# A nanobody against a YseE family protein

The target is a type III secretion system protein of the YseE family from Methylomagnum ishizawai.

Target sequence: MARTTSYEEASREAAILRDAIVAIENAERLPVLQRGERSQLYNAKTALEYALLRIAIDLLEQRIGTAEASE

Starting nanobody, numbered sequentially: DVQLVESGGGLVHPGGSLRLSCAASGRTFSLFFMGWFRQAPGKDREFVAAISLSIGVTYYADSVQGRFTISRDNDKNSVYLQMNSLKPEDTAVYYCAALEFPSGGGQRREKSYWGRGTQVTVSS

Folding the sequences together gives this model.
Amino acid sequence: MARTTSYEEASREAAILRDAIVAIENAERLPVLQRGERSQLYNAKTALEYALLRIAIDLLEQRIGTAEASE
Amino acid sequence: DVQLVESGGGLVHPGGSLRLSCAASGRTFSLFFMGWFRQAPGKDREFVAAISLSIGVTYYADSVQGRFTISRDNDKNSVYLQMNSLKPEDTAVYYCAALEFPSGGGQRREKSYWGRGTQVTVSS
Repeated sequence: MARTTSYEEASREAAILRDAIVAIENAERLPVLQRGERSQLYNAKTALEYALLRIAIDLLEQRIGTAEASE
Repeated sequence: DVQLVESGGGLVHPGGSLRLSCAASGRTFSLFFMGWFRQAPGKDREFVAAISLSIGVTYYADSVQGRFTISRDNDKNSVYLQMNSLKPEDTAVYYCAALEFPSGGGQRREKSYWGRGTQVTVSS
């Protein structure tokens, strides 16, 4: 992936995607939603999780084993 | 913290199959990602396969696509790698990896965890 210019950029993108996924998960639980609306949220979540997975792989390949990442 | 323990490695003939397991223990509730990397002698560690723990989205390295299948059992905090049609170039130490995204907002950074590895040897 040609976008791996810095750890900070990848980590920022991952955080944005993680927050969006959590927001979708919260919305999926709303009783006001119809089945079709829940299906569209699930599809959107799936796309975001795929993107986040690819960023996670990139972060791990860059050996993001900083002191703050291990305890 | 999170601990990862791999098992299932061994010696197999070309064309054979193995199933690797990785069990996560400890504070596993914030884990997003689990997957497998491998390192052959004299080479850099490389990505093999990954799965998201929420809905099971999977991703594979080109070299294993169609031969390896990653799966999960969230009740056991475990992932598995079914390796079919094994080739000598699959010989490596296989490492389980996990990535945590803490809940409660975007303030905390992600954390990574690695297992100790399990040897897979494919030889005639």

All structures and binding outcomes here are predictions, with no affinity measurements behind them.

## CDR3 and the flank of CDR2

The first mutant, L99Y in CDR3, leaves predicted binding about the same. Leucine rests on target A56, and tyrosine also reaches L60. Binder F47 gains a backbone hydrogen bond to target E61, but binder F33 and A50 lose target I57. The starting design remains the template, the best design so far, on which each mutant is built.

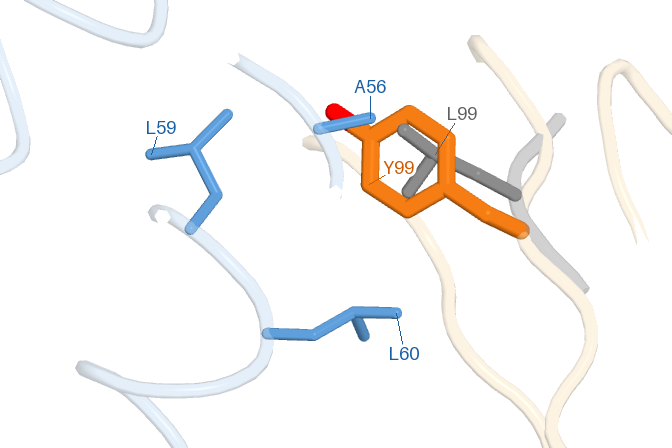
L99Y near target A56, L59 and L60, with the old side chain gray, the new one orange and target residues blue. Here and below, any dashes link polar atoms that lie close in one sampled model; some don't hold up in repeat predictions, and the text doesn't count them.

T58L/L99R/S112L gives a predicted loss. In the template, binder T58 grazes target Y50 and L53, and binder S112 grazes target L60. The mutant cannot be placed reliably. A charge at position 99, beside nonpolar target A56, is a plausible but unisolated cause.

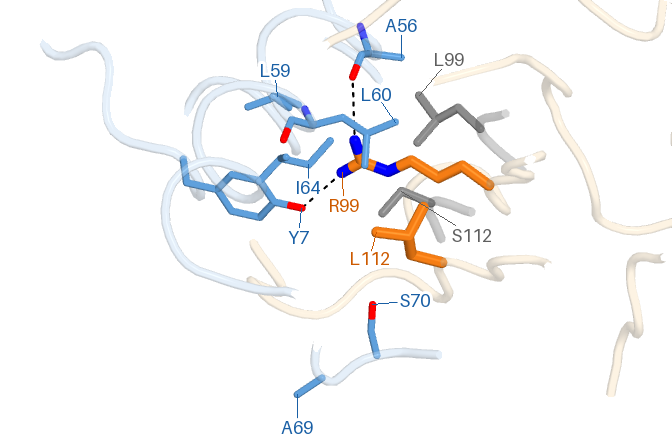
L99R and S112L near target A56, L59, L60 and I64.

With E110W in CDR3, the prediction hardly moves. Glutamate hydrogen-bonds to target Y7 and S11 and lies against L59. Tryptophan keeps these partners, bonding to Y7 through the backbone, and adds target A14. The negative charge therefore seems dispensable.

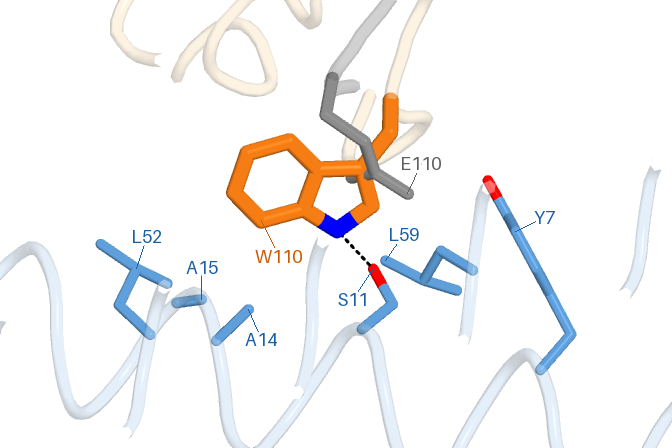
E110W near target Y7, S11, A14 and L59.

L99V is predicted to be neutral. The shorter side chain trades target A56 for L60, while binder F101 takes up A56. Position 99 appears to accept uncharged, largely hydrophobic residues of quite different sizes.

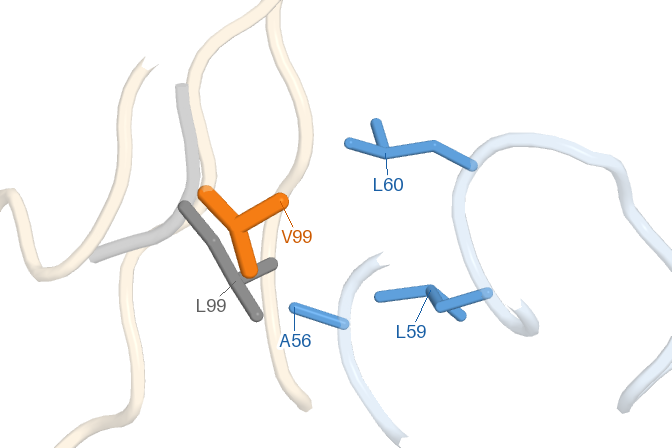
L99V beside target A56, L59 and L60.

A predicted loss follows T58K/A97R/R109S. Binder T58 and A97 were marginal contacts, and R109 leaned on target Y7. No dependable complex emerges for the mutant. Arginine at 97 may be too large and polar beside target L60, though any of the substitutions could contribute.

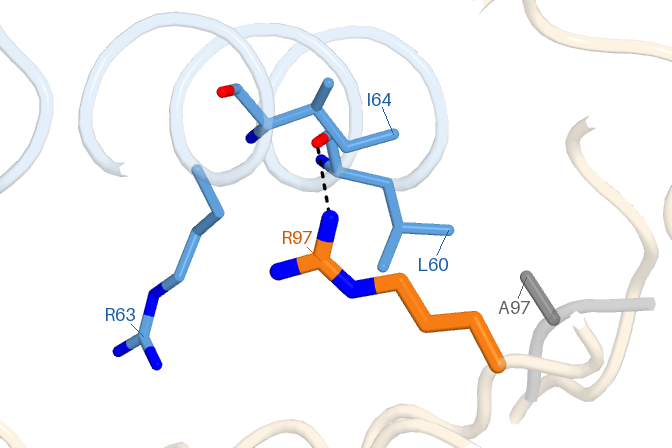
A97R near target L60, R63 and I64.

V57G/G106D/E110R also brings a predicted loss. It removes the CDR2 side chain that meets target Y50, adds charge at a CDR3 position with no stable contact, and reverses the charge facing target Y7 and S11. The binding mode is too uncertain to separate these effects.

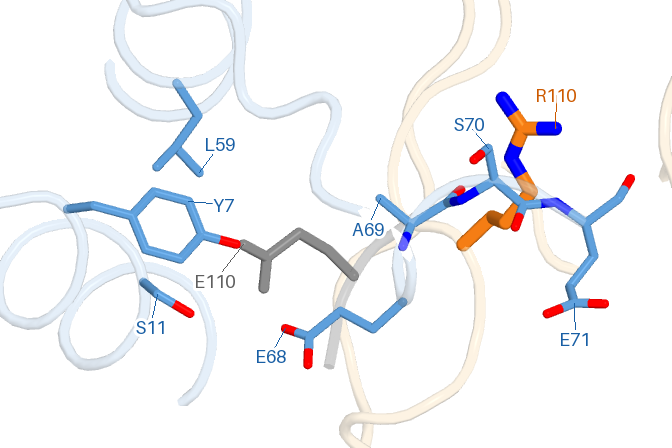
E110R laid onto the earlier design's pose, near target Y7, S11 and L59.

For R109F, predicted binding is essentially unchanged. The ring lies against target Y7 as arginine did, suggesting that either flat group serves here. Binder Y59 gains target L53, while binder E110 loses target L59.

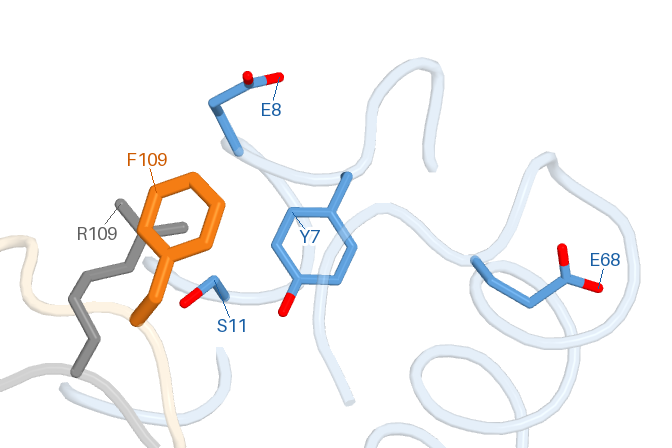
R109F near target Y7, E8 and S11.

## The loops around target R18, E49 and L52

F32L in CDR1 yields neither a predicted gain nor a loss. Phenylalanine covers target E49 and L52, whereas leucine meets R18. Neighboring contacts rearrange, with binder F33 picking up target L52, which may compensate.

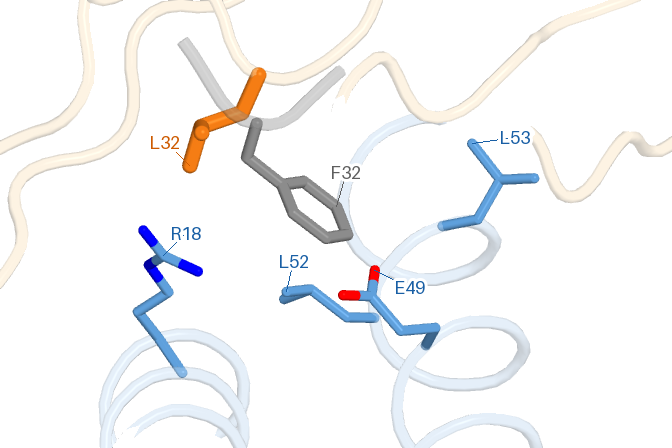
F32L among target R18, E49, L52 and L53.

I55G/G105E/S112L comes out level with the template in predicted binding. Glycine gives up the CDR2 isoleucine's packing against target Y42, T46 and E49, but forms a backbone hydrogen bond to E49. In CDR3, E105 finds no lasting partner, and L112 settles against target L60 and R63. Opposing effects may cancel.

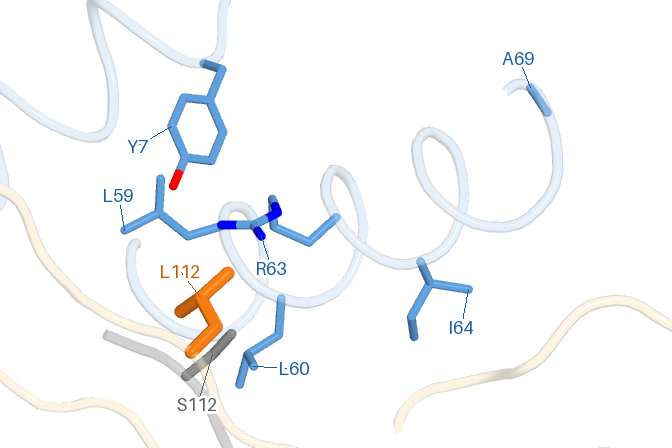
S112L near target L59, L60, R63 and I64.

F101I in CDR3 produces a predicted gain. Isoleucine keeps the ring's contacts with target A14, R18 and L52 and adds a backbone hydrogen bond to R18. Binder G104 forms another to target D19, and binder F32 reaches target A56. The smaller side chain may let the loop's backbone sit closer to the helix. This mutant becomes the template.

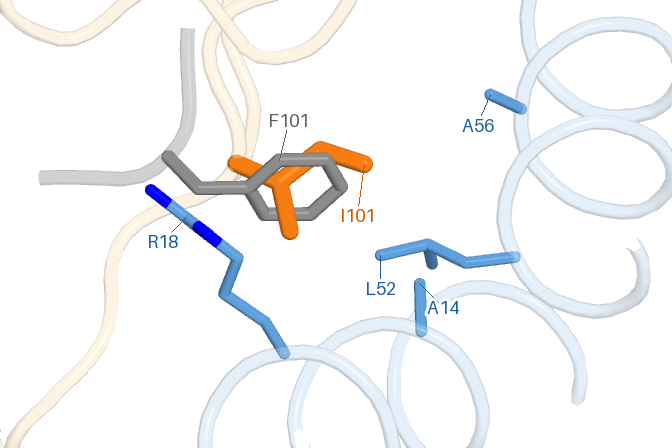
F101I among target A14, R18, L52 and A56.

A predicted gain comes with S52T in CDR2. Threonine preserves serine's hydrogen bond to target E49 and also presses against E49 and L53. Its extra methyl group probably fills space at this boundary between polar and nonpolar surface. The template now carries S52T/F101I.

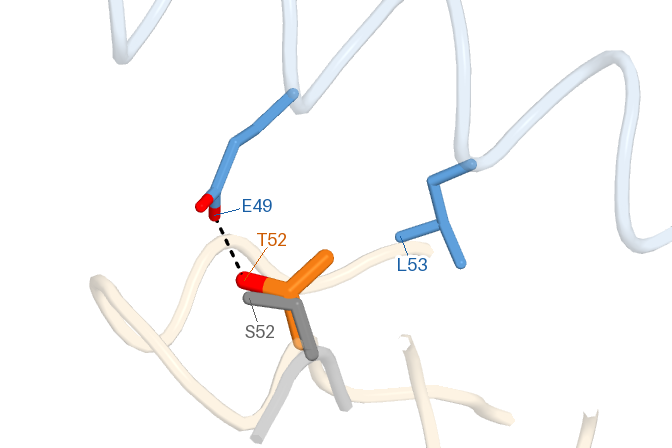
S52T beside target E49 and L53.

F32I results in a predicted loss. In this template the ring spans target E49, L52, L53 and A56, while isoleucine reaches only R18 and L52. Leucine was tolerated earlier, when the ring covered less, so the difference may reflect either the template or isoleucine's branching near the backbone.

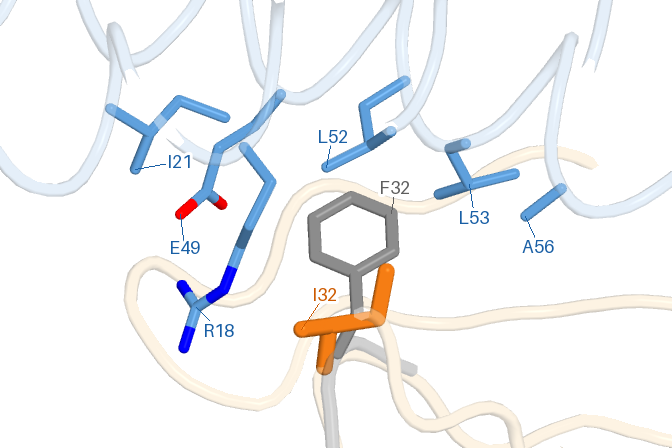
F32I among target R18, E49, L52, L53 and A56.

T52L/S54M/G56A causes a large predicted loss. The hydroxyls of binder T52 and S54 both bonded to target E49, which binder G56 only skimmed. Leucine and methionine cannot replace those bonds and might leave the carboxylate unsatisfied. This remains an inference, since the substitutions come together and the mutant has no trustworthy modelled position.

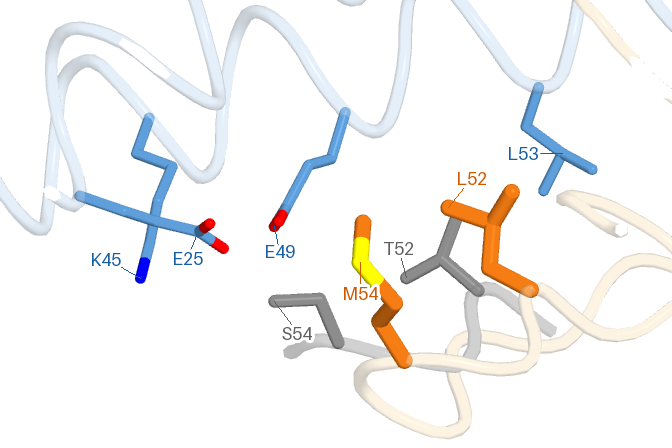
T52L and S54M near target K45, E49 and L53.

## The CDR2 tip and the outer stretch of CDR3

I55L/P102R/K111Q registers a predicted gain. Leucine meets target Y42, K45, T46 and E49 just as isoleucine did. Binder position 102 still only brushes target R18, and Q111 drops a faint contact with target R63.

The clearer changes lie elsewhere in CDR3. Binder R109 moves its salt bridge from target E8 to D19 and lies against A15, while binder S103 reaches target V22. Replacing proline may free the loop to rearrange, but no substitution can be credited alone. All three enter the template.

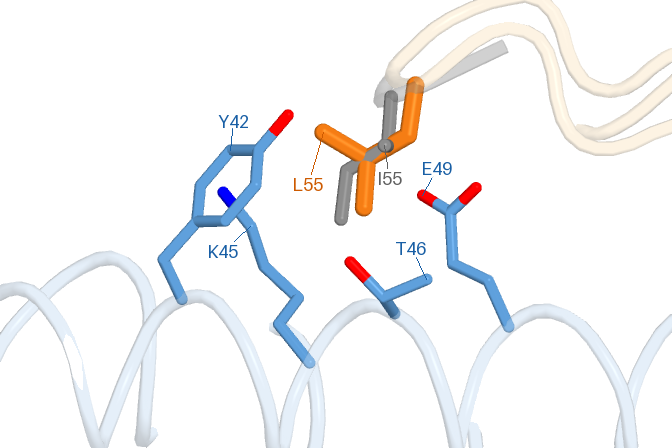
I55L against target Y42, K45, T46 and E49.

For E110S, the predicted loss is large. Serine retains only a glancing contact with target Y7, giving up the hydrogen bonds to Y7 and S11 and the packing against L59. Binder R109 also loses target A15 and D19. Since tryptophan was tolerated in the starting design, reach and hydrogen bonding seem to matter more than negative charge.

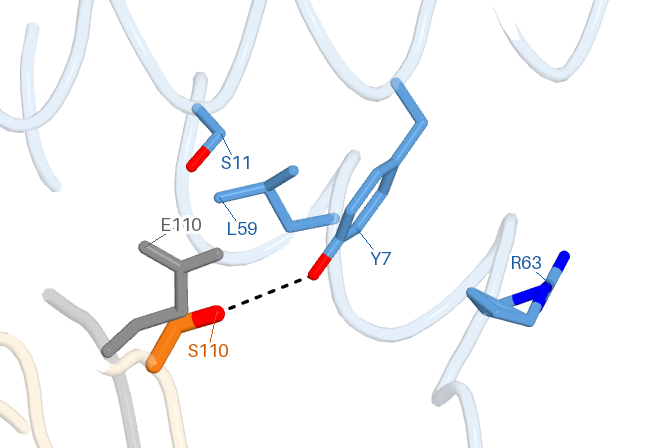
E110S near target Y7, S11 and L59.

R109V leads to a predicted loss. Valine cannot form the salt bridge to target D19 and no longer meets A15, and binder E110 loses its packing against target Y7 and L59. Phenylalanine was acceptable before the D19 bridge appeared, so arginine's value probably depends on the rearranged loop.

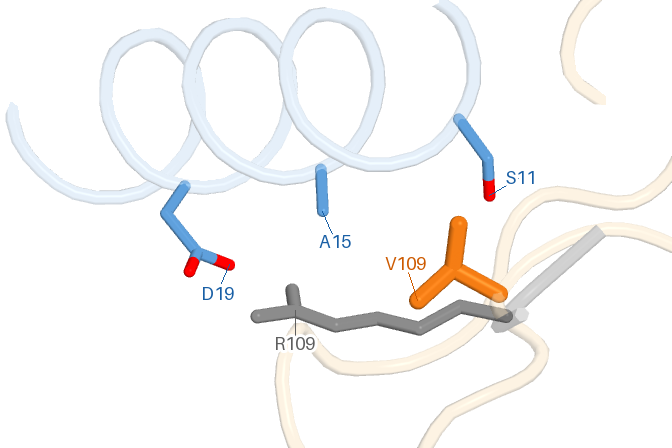
R109V near target S11, A15 and D19.

S103W shows a predicted loss. Serine sits against target V22, whereas tryptophan lies across A14, A15 and R18. Binder I101 loses its packing against target R18 and L52, and binder L99 loses target L60. The bulky ring apparently competes with its own loop for this surface.

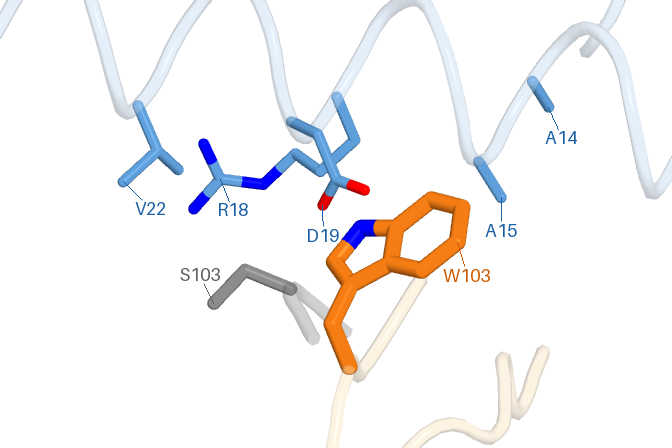
S103W among target A14, A15, R18 and V22.

## The assembled interface

The best design is S52T/I55L/F101I/P102R/K111Q, a large predicted gain over the start. Its interface is modelled with moderate confidence.

Final sequence: DVQLVESGGGLVHPGGSLRLSCAASGRTFSLFFMGWFRQAPGKDREFVAAITLSLGVTYYADSVQGRFTISRDNDKNSVYLQMNSLKPEDTAVYYCAALEIRSGGGQRREQSYWGRGTQVTVSS

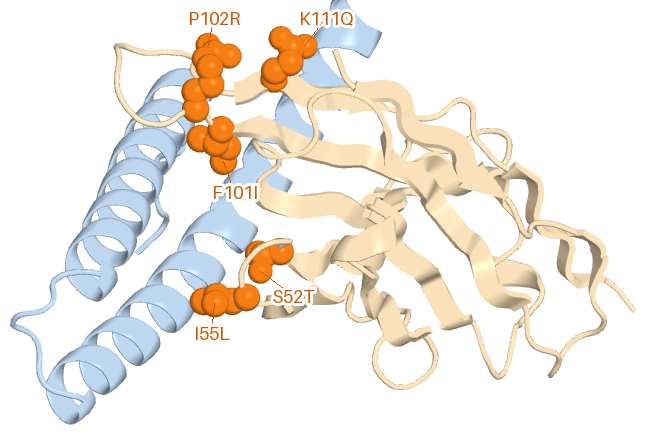
The whole final complex, with the target pale blue, the binder pale orange and side chains that differ from the start as orange spheres.

The predictions favor a hydrophobic binder face along target L52, L53, A56, I57, L60 and I64. Binder F32, F33, Y59 and L99 supply it, together with framework F37, F47 and W114. Position 99 tolerates valine or tyrosine in the starting design, while position 32 prefers phenylalanine to isoleucine in the later template.

Polar contacts border this face. In CDR2, the favored design offers target E49 hydroxyls at 52 and 54, with threonine preferred at 52. In CDR3, isoleucine at 101 accompanies backbone hydrogen bonds to target R18 and D19. Arginine at 109 pairs with target D19, and position 110 needs a residue able to engage target Y7, S11 and L59.

The predictions disfavor short side chains at 109 and 110 and tryptophan at 103. Less certainly, because the evidence comes from combined substitutions, they also disfavor removing the hydroxyls at 52 and 54 or placing arginine at 97, 99 or 110.